Client: The target is the PDZ domain of human Rho guanine nucleotide exchange factor TIAM2: DVQLTKTGSVCDFGFAVTAQVDERQHLSRIFISDVLPDGLAYGEGLRKGNEIMTLNGEAVSDLDLKQMEALFSEKSVGLTLIARPPD

The starting antibody Fv, with its heavy chain (HC) and light chain (LC) each numbered sequentially, is: VH: QVQLVQSGAEVRKPGASVTVSCKTSGYAFTYYLIVWVRQAPGQGLEWMGVIIPKNGGTYFAQKFKGRVTLTRDTSTSTVFMELSSLRSDDTAIYYCARPNEVVFGGFVPQSLNFWGQGTLVTVSS VL: DIVMTQSPLSLPVTPGEAASISCRSSQSLLDSDGLTKLDWYLQKPGQSPQLLIYLVSNRATGVPHRFSGSGSGTEFTLKISRVEAEDVGVYYCMQSRKGYTFGQGTKVEIK

The predicted pose of the binder on its target:
Amino acid sequence: DVQLTKTGSVCDFGFAVTAQVDERQHLSRIFISDVLPDGLAYGEGLRKGNEIMTLNGEAVSDLDLKQMEALFSEKSVGLTLIARPPD
Amino acid sequence: QVQLVQSGAEVRKPGASVTVSCKTSGYAFTYYLIVWVRQAPGQGLEWMGVIIPKNGGTYFAQKFKGRVTLTRDTSTSTVFMELSSLRSDDTAIYYCARPNEVVFGGFVPQSLNFWGQGTLVTVSS
Amino acid sequence: DIVMTQSPLSLPVTPGEAASISCRSSQSLLDSDGLTKLDWYLQKPGQSPQLLIYLVSNRATGVPHRFSGSGSGTEFTLKISRVEAEDVGVYYCMQSRKGYTFGQGTKVEIK
């Protein structure tokens, strides 16, 4: 598991994701598409191309867009994720 | 169905500003980037910039920094591109475009799946 | 910045014949995620551009199988196996590894 926690003046997790959305607006796969080289995510070993399997214990397939929005909002302080490298 | 409908043609004199709107429908507006591309008469395509509707964040091609402003109105699902200090070589068709994947946490260049119909801006003295 | 160069710039074709368009980038388009960030777009006369091929070789939804893309690194090719009248227009390659850059376009016309 990777644990990200914003502390002090750190205001974001330092990475961006792209998500595949099916015809019914459900998430299917989430990939890390950018990682700031001096950011929190990079320091914890996350890299561009990693696929996210879970966020805060929830499988990606169980998340909707509104839940994703909340997880990446300014108010989100901590994020636990399981990611795997590209195939 | 995803639609991007742009505002009508504009005529301006050099030194003026112009705003082109891109009204979207058929999808969740704030989750997808909007990219602006232009095409001068008889010329190819040229990237201008991108806006992240969720937070209003923007990124621009170097050529357009300082002259292009991108804004959005989430209540109307509309993006606005303003180009200032117009010159005659800004005469072009301006397009908005949307990728097919949702982005959270920043800007990532993506393939451009959906395009507006284009807006002709003519700058003449 | 990444420069994209297409050849030829003009391509007159006879319907039923094959056509081939080349695109070269000034830097490798292979990104650190293992994907090569090269697309092809078609702009038919009087229309907006439309996505044909993404990530080198994947056909966008509804694109006929006569269109195929190939290449790697800095050199890429779009092929049309049997050109039809509806295929006329300007073809653009585009890189998305660092921002967006389009090639100059290749105008395909029926001769």
């Amino acid at each position: 598991d990777v644990q990200l926690t914003k502390t002090g003046s750190v205001c974001d997790f330092g990475f961006a994701v792209t998500a595949q959305v099916d015809e019914r607006q459900h998430l299917s796969r989430i990939f890390i598409s950018d990682v700031l080289p001096d950011g929190l995510a990079y320091g914890e070993g996350l890299r561009k191309g990693n696929e996210i399997m879970t966020l805060n214990g929830e499988a990606v397939s169980d998340l909707d867009l509104k839940q994703m929005e909340a997880l990446f909002s300014e108010k989100s302080v901590g994020l636990t994720l399981i990611a795997r490298p590209p195939d | 169905q995803v639609q991007l409908v742009q505002s009508g043609a504009e005529v301006r004199k050099p030194g003026a500003s112009v705003t082109v709107s891109c009204k979207t429908s058929g999808y969740a507006f704030t989750y997808y980037l909007i990219v602006w591309v232009r095409q001068a008469p008889g010329q190819g395509l040229e990237w201008m910039g991108v806006i992240i509707p969720k937070n209003g964040g923007t990124y621009f091609a170097q050529k357009f920094k300082g002259r292009v402003t991108l804004t959005r109105d989430t209540s109307t699902s509309t993006v606005f591109m303003e180009l200032s200090s117009l010159r005659s070589d800004d005469t072009a068709i301006y397009y908005c475009a949307r990728p097919n994947e949702v982005v959270f946490g920043g800007f990532v260049p993506q393939s451009l799946n959906f395009w507006g119909q284009g807006t002709l801006v003519t700058v003449s003295s | 910045d990444i420069v994209m160069t297409q050849s030829p710039l003009s391509l007159p074709v006879t319907p039923g014949e094959a056509a081939s368009i080349s695109c070269r980038s000034s830097q490798s388009l292979l990104d650190s995620d293992g994907l090569t960030k090269l697309d092809w777009y078609l702009q038919k006369p009087g229309q907006s551009p439309q996505l044909l091929i993404y990530l080198v070789s994947n056909r966008a939804t509804g694109v006929p199988h006569r269109f195929s893309g190939s290449g790697s690194g800095t050199e890429f090719t779009l092929k049309i196996s049997r050109v039809e009248a509806e295929d006329v227009g300007v073809y653009y390659c585009m890189q998305s590894r660092k921002g967006y850059t389009f090639g100059q376009g290749t105008k395909v016309e029926i001769k």

Consultant: None of these binders has been made or tested; structures and binding outcomes alike are predictions.

Client: Does the first step, HC Val103→Trp with LC Lys37→Asp, reduce affinity?

Consultant: Yes, predicted affinity drops sharply. HC Val103 in CDR-H3 only grazes target Val17 and Thr18, while LC Lys37 in CDR-L1 sits near the like-charged target Lys48. Reversing that charge looks helpful, but the variant has no reliable modelled placement. Tryptophan may crowd the target's strand, though either edit could be responsible. The starting design remains the current lead.

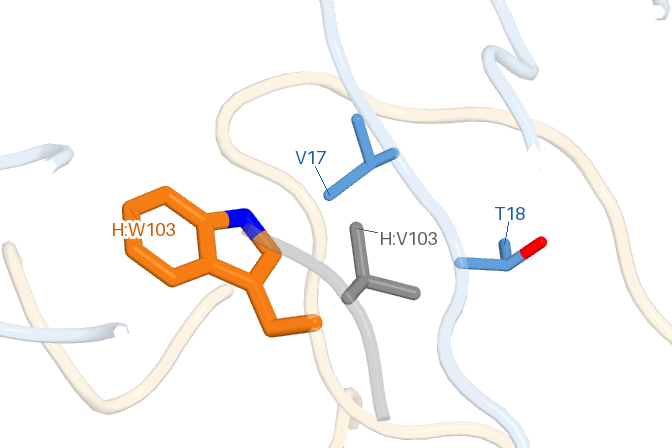
HC Val103→Trp is overlaid on the earlier complex beside target Val17 and Thr18, with the old side chain gray, the new one orange and target residues blue. Throughout, dashed lines are the polar contacts of just the one model drawn; some don't hold up in repeat predictions, and the text doesn't count them.

Client: Describe the binding consequence of LC Asp31→Asn with LC Ser32→Gly.

Consultant: Decline, and the predicted drop is large. LC Asp31's salt bridge to target Lys48 becomes a hydrogen bond, while LC position 32 skims that lysine either way. LC Lys37 no longer lies near it, but losing the negative charge probably outweighs that relief.

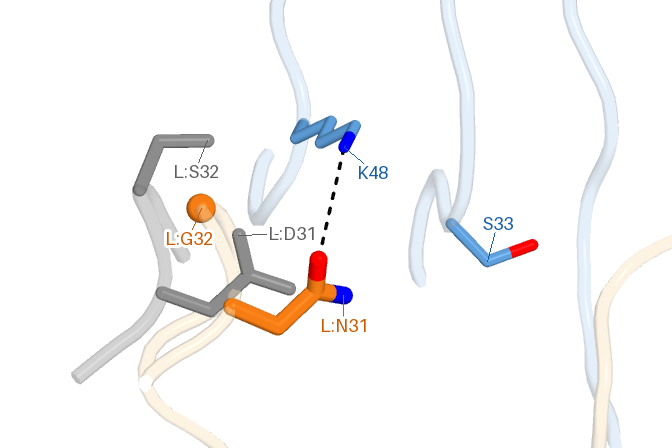
LC Asp31→Asn and Ser32→Gly appear with target Ser33 and Lys48.

Client: If we swap in HC Tyr31→Glu and HC Phe104→Trp, does the binder hold on differently?

Consultant: Yes, it is predicted to lose much of its hold. HC Tyr31 in CDR-H1 rests against target Leu65 and Glu69 and hydrogen-bonds to the latter; glutamate trades that for likely repulsion. HC Phe104 makes a backbone hydrogen bond with target Val17 and nestles among Val17, Leu65, Met68, Glu69 and Phe72. Tryptophan keeps most of this, losing target Glu69 and reaching Ala19 and Leu27, while HC Val103 settles against target Thr18. The new contacts apparently cannot compensate.

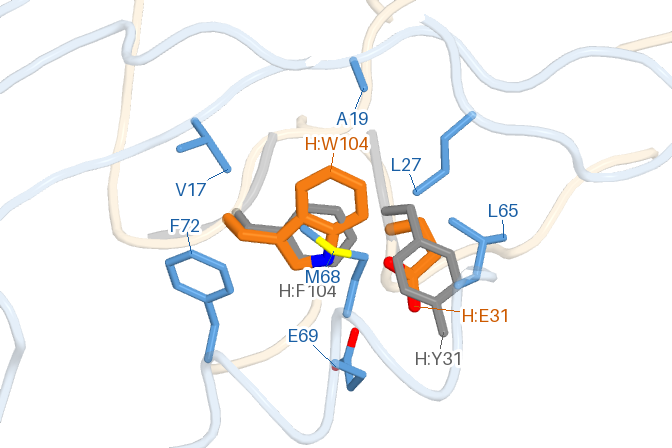
HC Phe104→Trp and Tyr31→Glu appear with target Val17, Leu65, Glu69 and Phe72.

Client: Assuming HC Glu101→Gly with LC Asp31→Glu were built, would it bind better than the current lead?

Consultant: Probably not; it is expected to fall far short. HC Glu101 lies against target Thr18, Ala19 and Gln20, and no dependable complex emerges after the edits. Glycine may sacrifice that packing and loosen CDR-H3, and the longer LC acid may fit target Lys48 poorly.

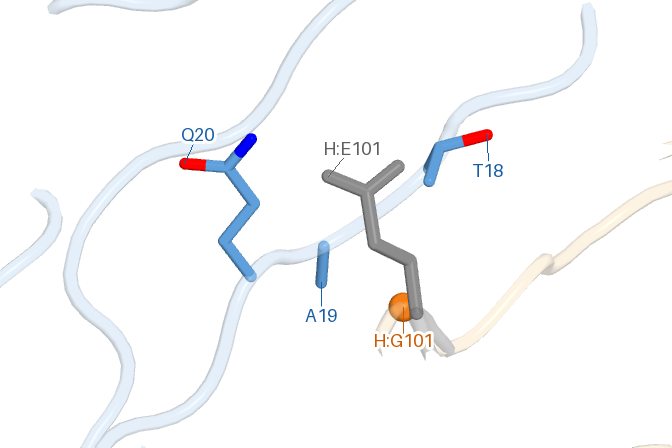
HC Glu101→Gly appears with target Thr18, Ala19 and Gln20.

Client: Does HC Thr30→Arg with HC Gln110→Glu reduce affinity?

Consultant: No, it raises predicted affinity. HC Thr30 has no lasting contact, whereas arginine reaches target Glu69 and forms a salt bridge, as HC Lys54 loses its own to that residue. HC Gln110 only brushes target Thr18, but glutamate hydrogen-bonds to it. Either gain could matter, and both edits enter the current lead.

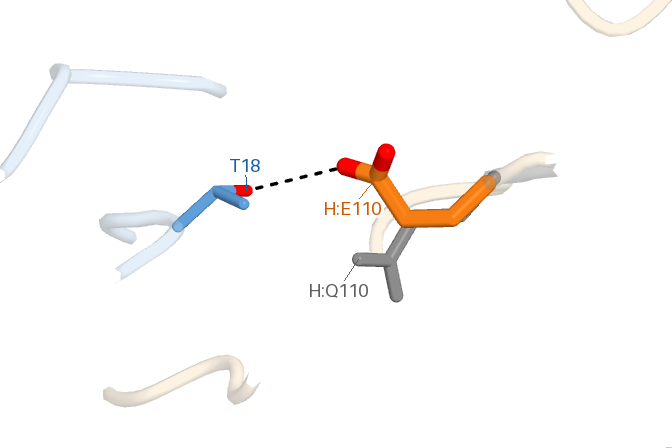
HC Gln110→Glu appears with target Thr18.

Client: What do HC Tyr32→His and HC Ile52→Val do to binding?

Consultant: Improvement, as modelled. HC Tyr32 just skims target Val21, while the smaller histidine hydrogen-bonds to Gln25 in a target loop. HC position 52, in CDR-H2, makes no consistent contact before or after. The new bond is a plausible cause, though valine could help indirectly. Both edits carry forward.

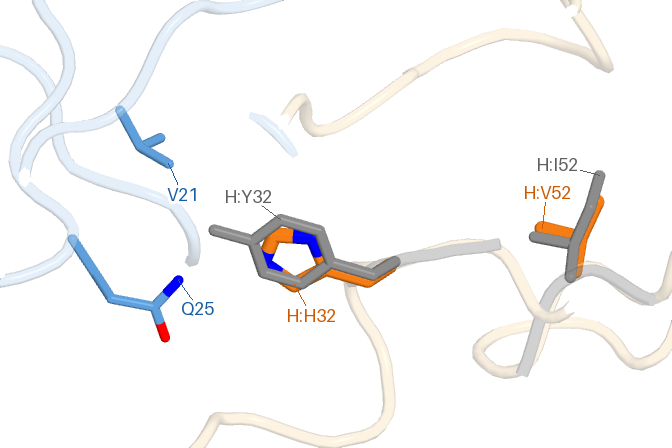
HC Tyr32→His and Ile52→Val appear with target Val21 and Gln25.

Client: With HC Glu101→Arg and LC Asp33→Gly swapped in, does the grip change?

Consultant: Yes, the predicted grip is far weaker. In the current lead, HC Glu101 leans on target Thr18 and LC Asp33 on target Lys48. The variant's placement is uncertain, but removing both acids and adding arginine may make the binder too positive for a surface bearing that lysine.

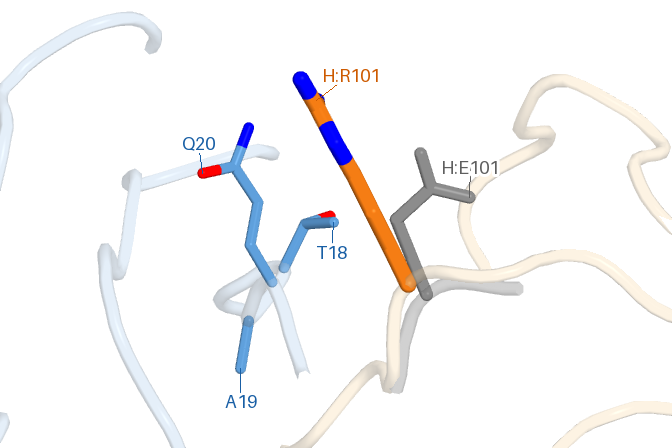
HC Glu101→Arg appears with target Thr18, Ala19 and Gln20.

Client: If built, would HC Phe104→Val with LC Ser32→Tyr beat the current lead?

Consultant: Probably not; its computed binding is much poorer. No trustworthy arrangement shows the new contacts. Valine is presumably too short to fill the phenylalanine's hydrophobic pocket between the target's strand and helix. Tyrosine also adds bulk where LC Ser32 grazes target Lys48.

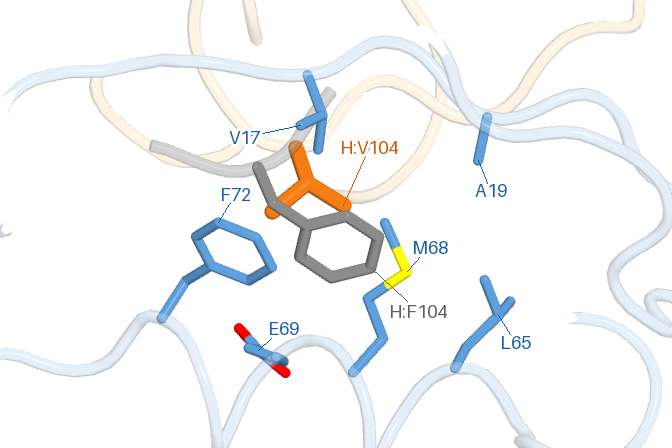
HC Phe104→Val appears with target Val17, Leu65, Met68 and Phe72.

Client: Does the step with HC Gly57→Glu and LC Ser96→Arg lower affinity?

Consultant: No, affinity is predicted to rise. Neither position, in CDR-H2 and CDR-L3 respectively, steadily touches the target before or after, so direct contacts don't explain it. LC Lys37 is no longer close to target Lys48, which might ease repulsion, although the same change accompanies the second step's decline. Both edits join the current lead.

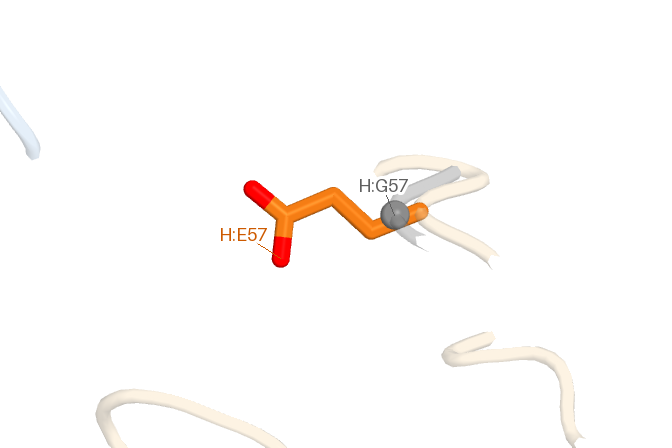
HC Gly57→Glu appears with no target residue near enough to draw.

Client: Give me a verdict on the effect of HC Val103→Phe with HC Phe104→Arg.

Consultant: Decline, a steep one in predicted binding. The variant cannot be placed with confidence. Arginine would put a charge among target Val17, Leu65, Met68 and Phe72, where burial is probably costly, and a ring at the lightly engaged HC position 103 seems no substitute.

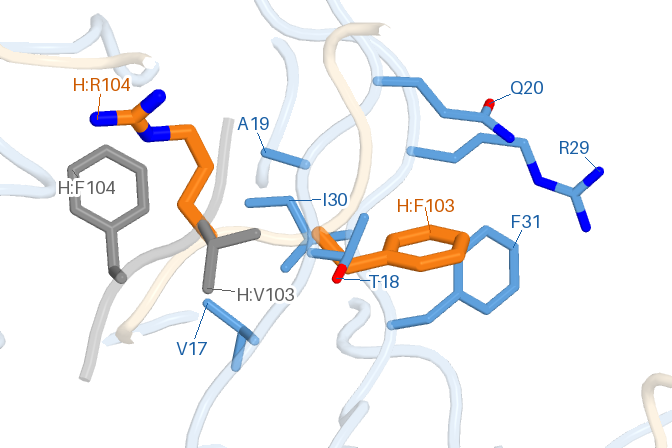
HC Phe104→Arg and Val103→Phe are overlaid on the earlier complex near target Val17, Thr18, Ala19 and Phe31.

Client: If we swap in HC Val103→Trp and HC Phe104→Met, does it hold on differently?

Consultant: Yes, its modelled hold weakens greatly. Methionine is hydrophobic but lacks the flat, rigid ring that sits against the target's helix. As in the first step, a variant with HC Trp103 finds no convincing fit, which suggests, without isolating it, that bulk beside target Val17 and Thr18 is unwelcome.

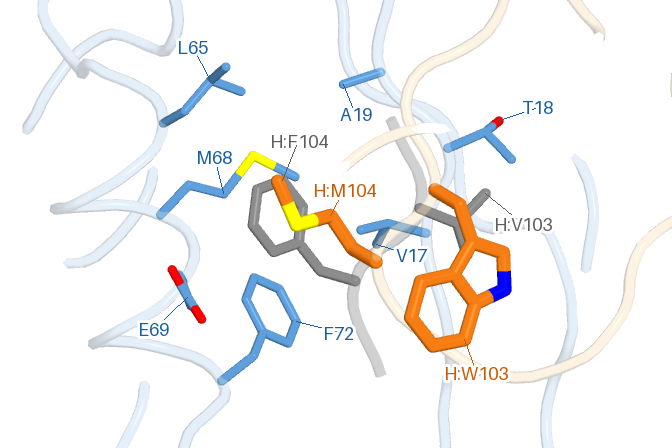
HC Phe104→Met and Val103→Trp appear with target Val17, Thr18, Met68 and Phe72.

Client: Assuming HC Lys54→Arg with HC Phe104→Tyr were made, would it outdo the current lead?

Consultant: Probably not; it is predicted to fall short. HC position 54 rests on target Glu69 either way. Tyrosine keeps the backbone bond to target Val17 and most of the ring's contacts, but exchanges packing against target Leu65 for a hydrogen bond to its backbone. That bond may not repay the cost of burying a hydroxyl, though the arginine could also contribute.

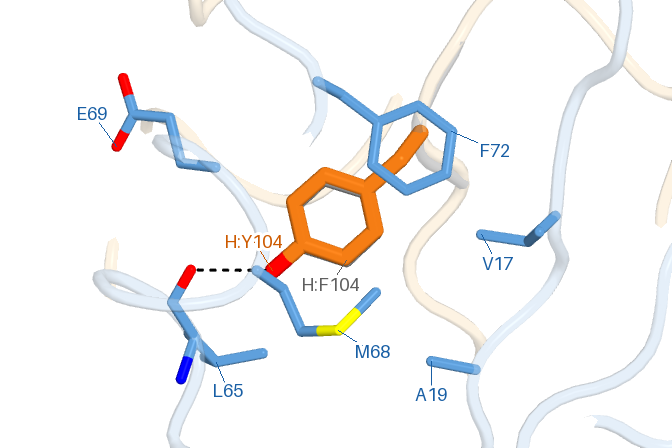
HC Phe104→Tyr appears with target Val17, Leu65, Met68 and Phe72.

Client: Does HC Lys54→His with HC Val102→Asp reduce affinity?

Consultant: Yes, predicted affinity falls a long way. HC Val102 pairs its backbone with target Ala19 and tucks against target Val21 and Leu65, a greasy patch that probably suits aspartate badly. Histidine may also lose HC Lys54's contact with target Glu69, but the variant's contacts are unresolved.

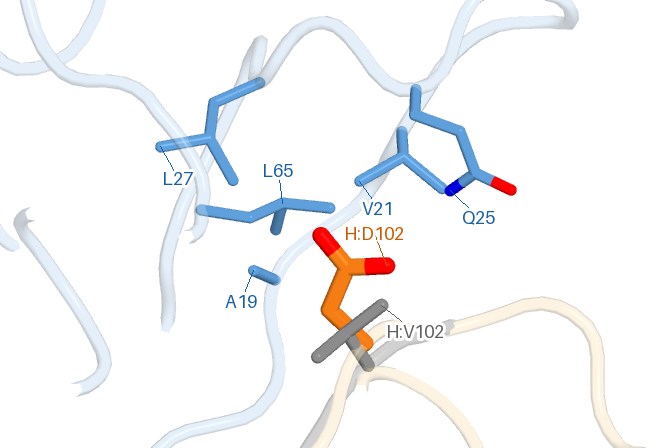
HC Val102→Asp is overlaid on the earlier complex near target Ala19, Val21 and Leu65.

Client: Sum up the effect of HC Gly105→Leu with LC Asp31→Ser.

Consultant: Decline, predicted to be severe. HC Gly105 lightly brushes target Phe15, Ala16 and Phe72, where leucine may not fit, and serine cannot keep LC Asp31's salt bridge to target Lys48. With no clear binding arrangement, both explanations remain inferences.

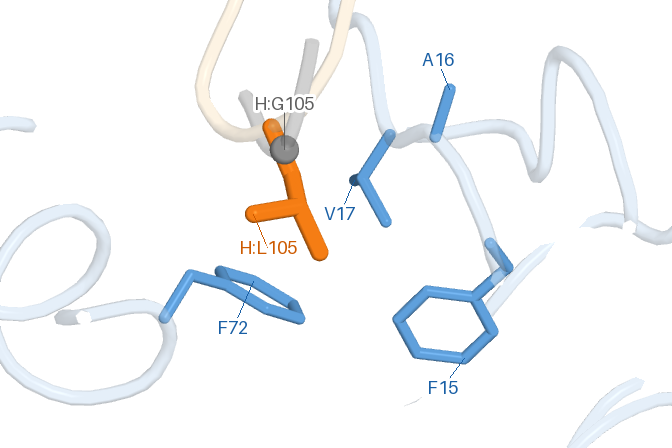
HC Gly105→Leu appears with target Phe15, Ala16, Val17 and Phe72.

Client: Does swapping in HC Asn100→Asp and LC Asp33→Thr alter the hold?

Consultant: Yes, it is expected to hold far less well. HC Asn100 hardly reaches target Val21, and LC Asp33 lies against target Lys48; where their replacements sit is unclear. Adding charge near a hydrophobic residue and removing it beside a lysine could each hurt.

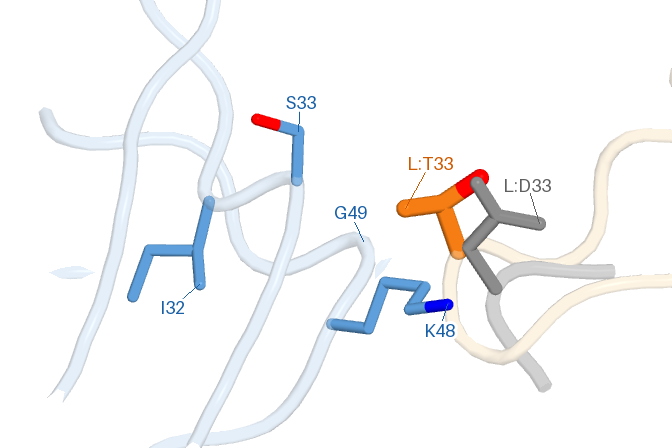
LC Asp33→Thr is overlaid on the earlier complex near target Ile32, Ser33, Lys48 and Gly49.

Client: Would LC Asp31→Gly with LC Asp33→Phe, once built, beat the current lead?

Consultant: Probably not; predicted binding is far weaker. Both aspartates' contacts with target Lys48 disappear, including the salt bridge. Glycine finds no stable partner, phenylalanine settles on target Phe31 and Gly49, and HC Arg30 adds packing against target Glu69. That seems a poor exchange for the charge pairing.

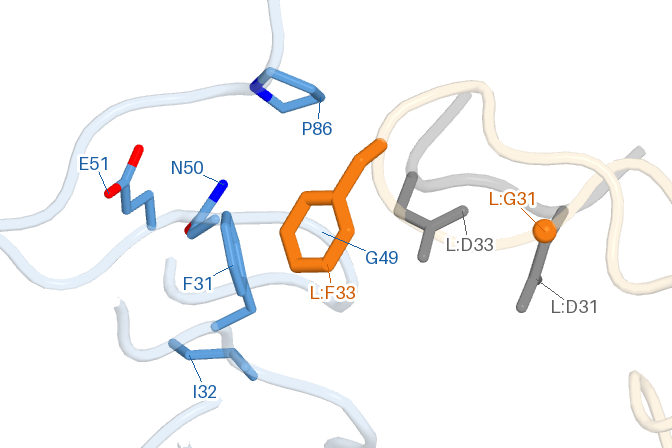
LC Asp33→Phe and Asp31→Gly appear near target Phe31, Gly49 and Pro86, with the old binder overlaid on the new complex.

Client: Does HC Glu101→Asp with HC Phe104→Met reduce affinity?

Consultant: Yes, by a large predicted margin. The shorter acid only grazes target Thr18. Methionine keeps the backbone bond to target Val17 but loses target Leu65 and Phe72. HC Glu110 also lets go of target Thr18, and LC Lys37 again nears target Lys48. HC Lys54 regains its salt bridge to target Glu69, apparently too little to offset the thinner packing.

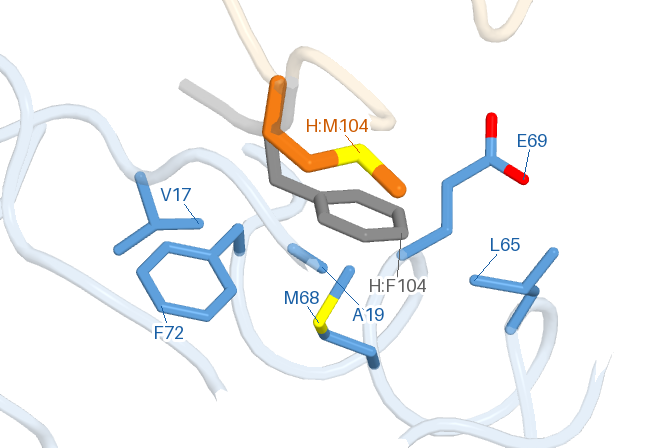
HC Phe104→Met appears with target Val17, Leu65, Met68 and Phe72.

Client: Which design comes out best?

Consultant: The one carrying HC Thr30→Arg, Tyr32→His, Ile52→Val, Gly57→Glu and Gln110→Glu, plus LC Ser96→Arg. It is predicted to bind far better than the start, with a confidently modelled interface. Its sequence is: VH: QVQLVQSGAEVRKPGASVTVSCKTSGYAFRYHLIVWVRQAPGQGLEWMGVIVPKNGETYFAQKFKGRVTLTRDTSTSTVFMELSSLRSDDTAIYYCARPNEVVFGGFVPESLNFWGQGTLVTVSS VL: DIVMTQSPLSLPVTPGEAASISCRSSQSLLDSDGLTKLDWYLQKPGQSPQLLIYLVSNRATGVPHRFSGSGSGTEFTLKISRVEAEDVGVYYCMQRRKGYTFGQGTKVEIK

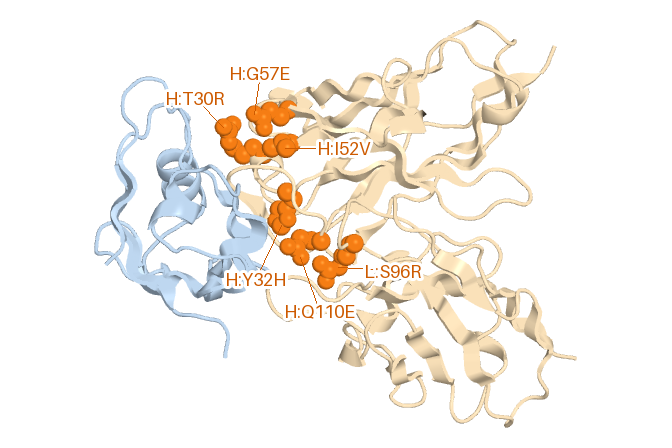
The whole final complex shows the target in pale blue, the binder in pale orange and side chains that differ from the start as orange spheres.

Client: What does this target want from a binder?

Consultant: The predictions favor a CDR-H3 whose backbone pairs with the target's strand, HC Val102 with target Ala19 and HC Phe104 with target Val17. HC position 102 suits a compact hydrophobic side chain against target Val21 and Leu65, and HC position 104 a plain aromatic ring against the helix bearing target Leu65, Met68 and Phe72. HC Val108 adds packing on target Ser33.

Around that core, they favor matched polar partners: HC Arg30, Tyr31 and Lys54 at target Glu69; hydrogen bonds from HC His32 and the HC Ala28 backbone to target Gln25; glutamates at HC 101 and 110 beside target Thr18; and aspartates at LC 31 and 33 beside target Lys48.

Because the edits come in pairs, individual contributions are inferred. Still, the predictions argue against replacing HC Phe104, adding bulk at HC 103 or 105, burying charge at HC 102, facing target Glu69 with an acid, or stripping the acids from around target Lys48.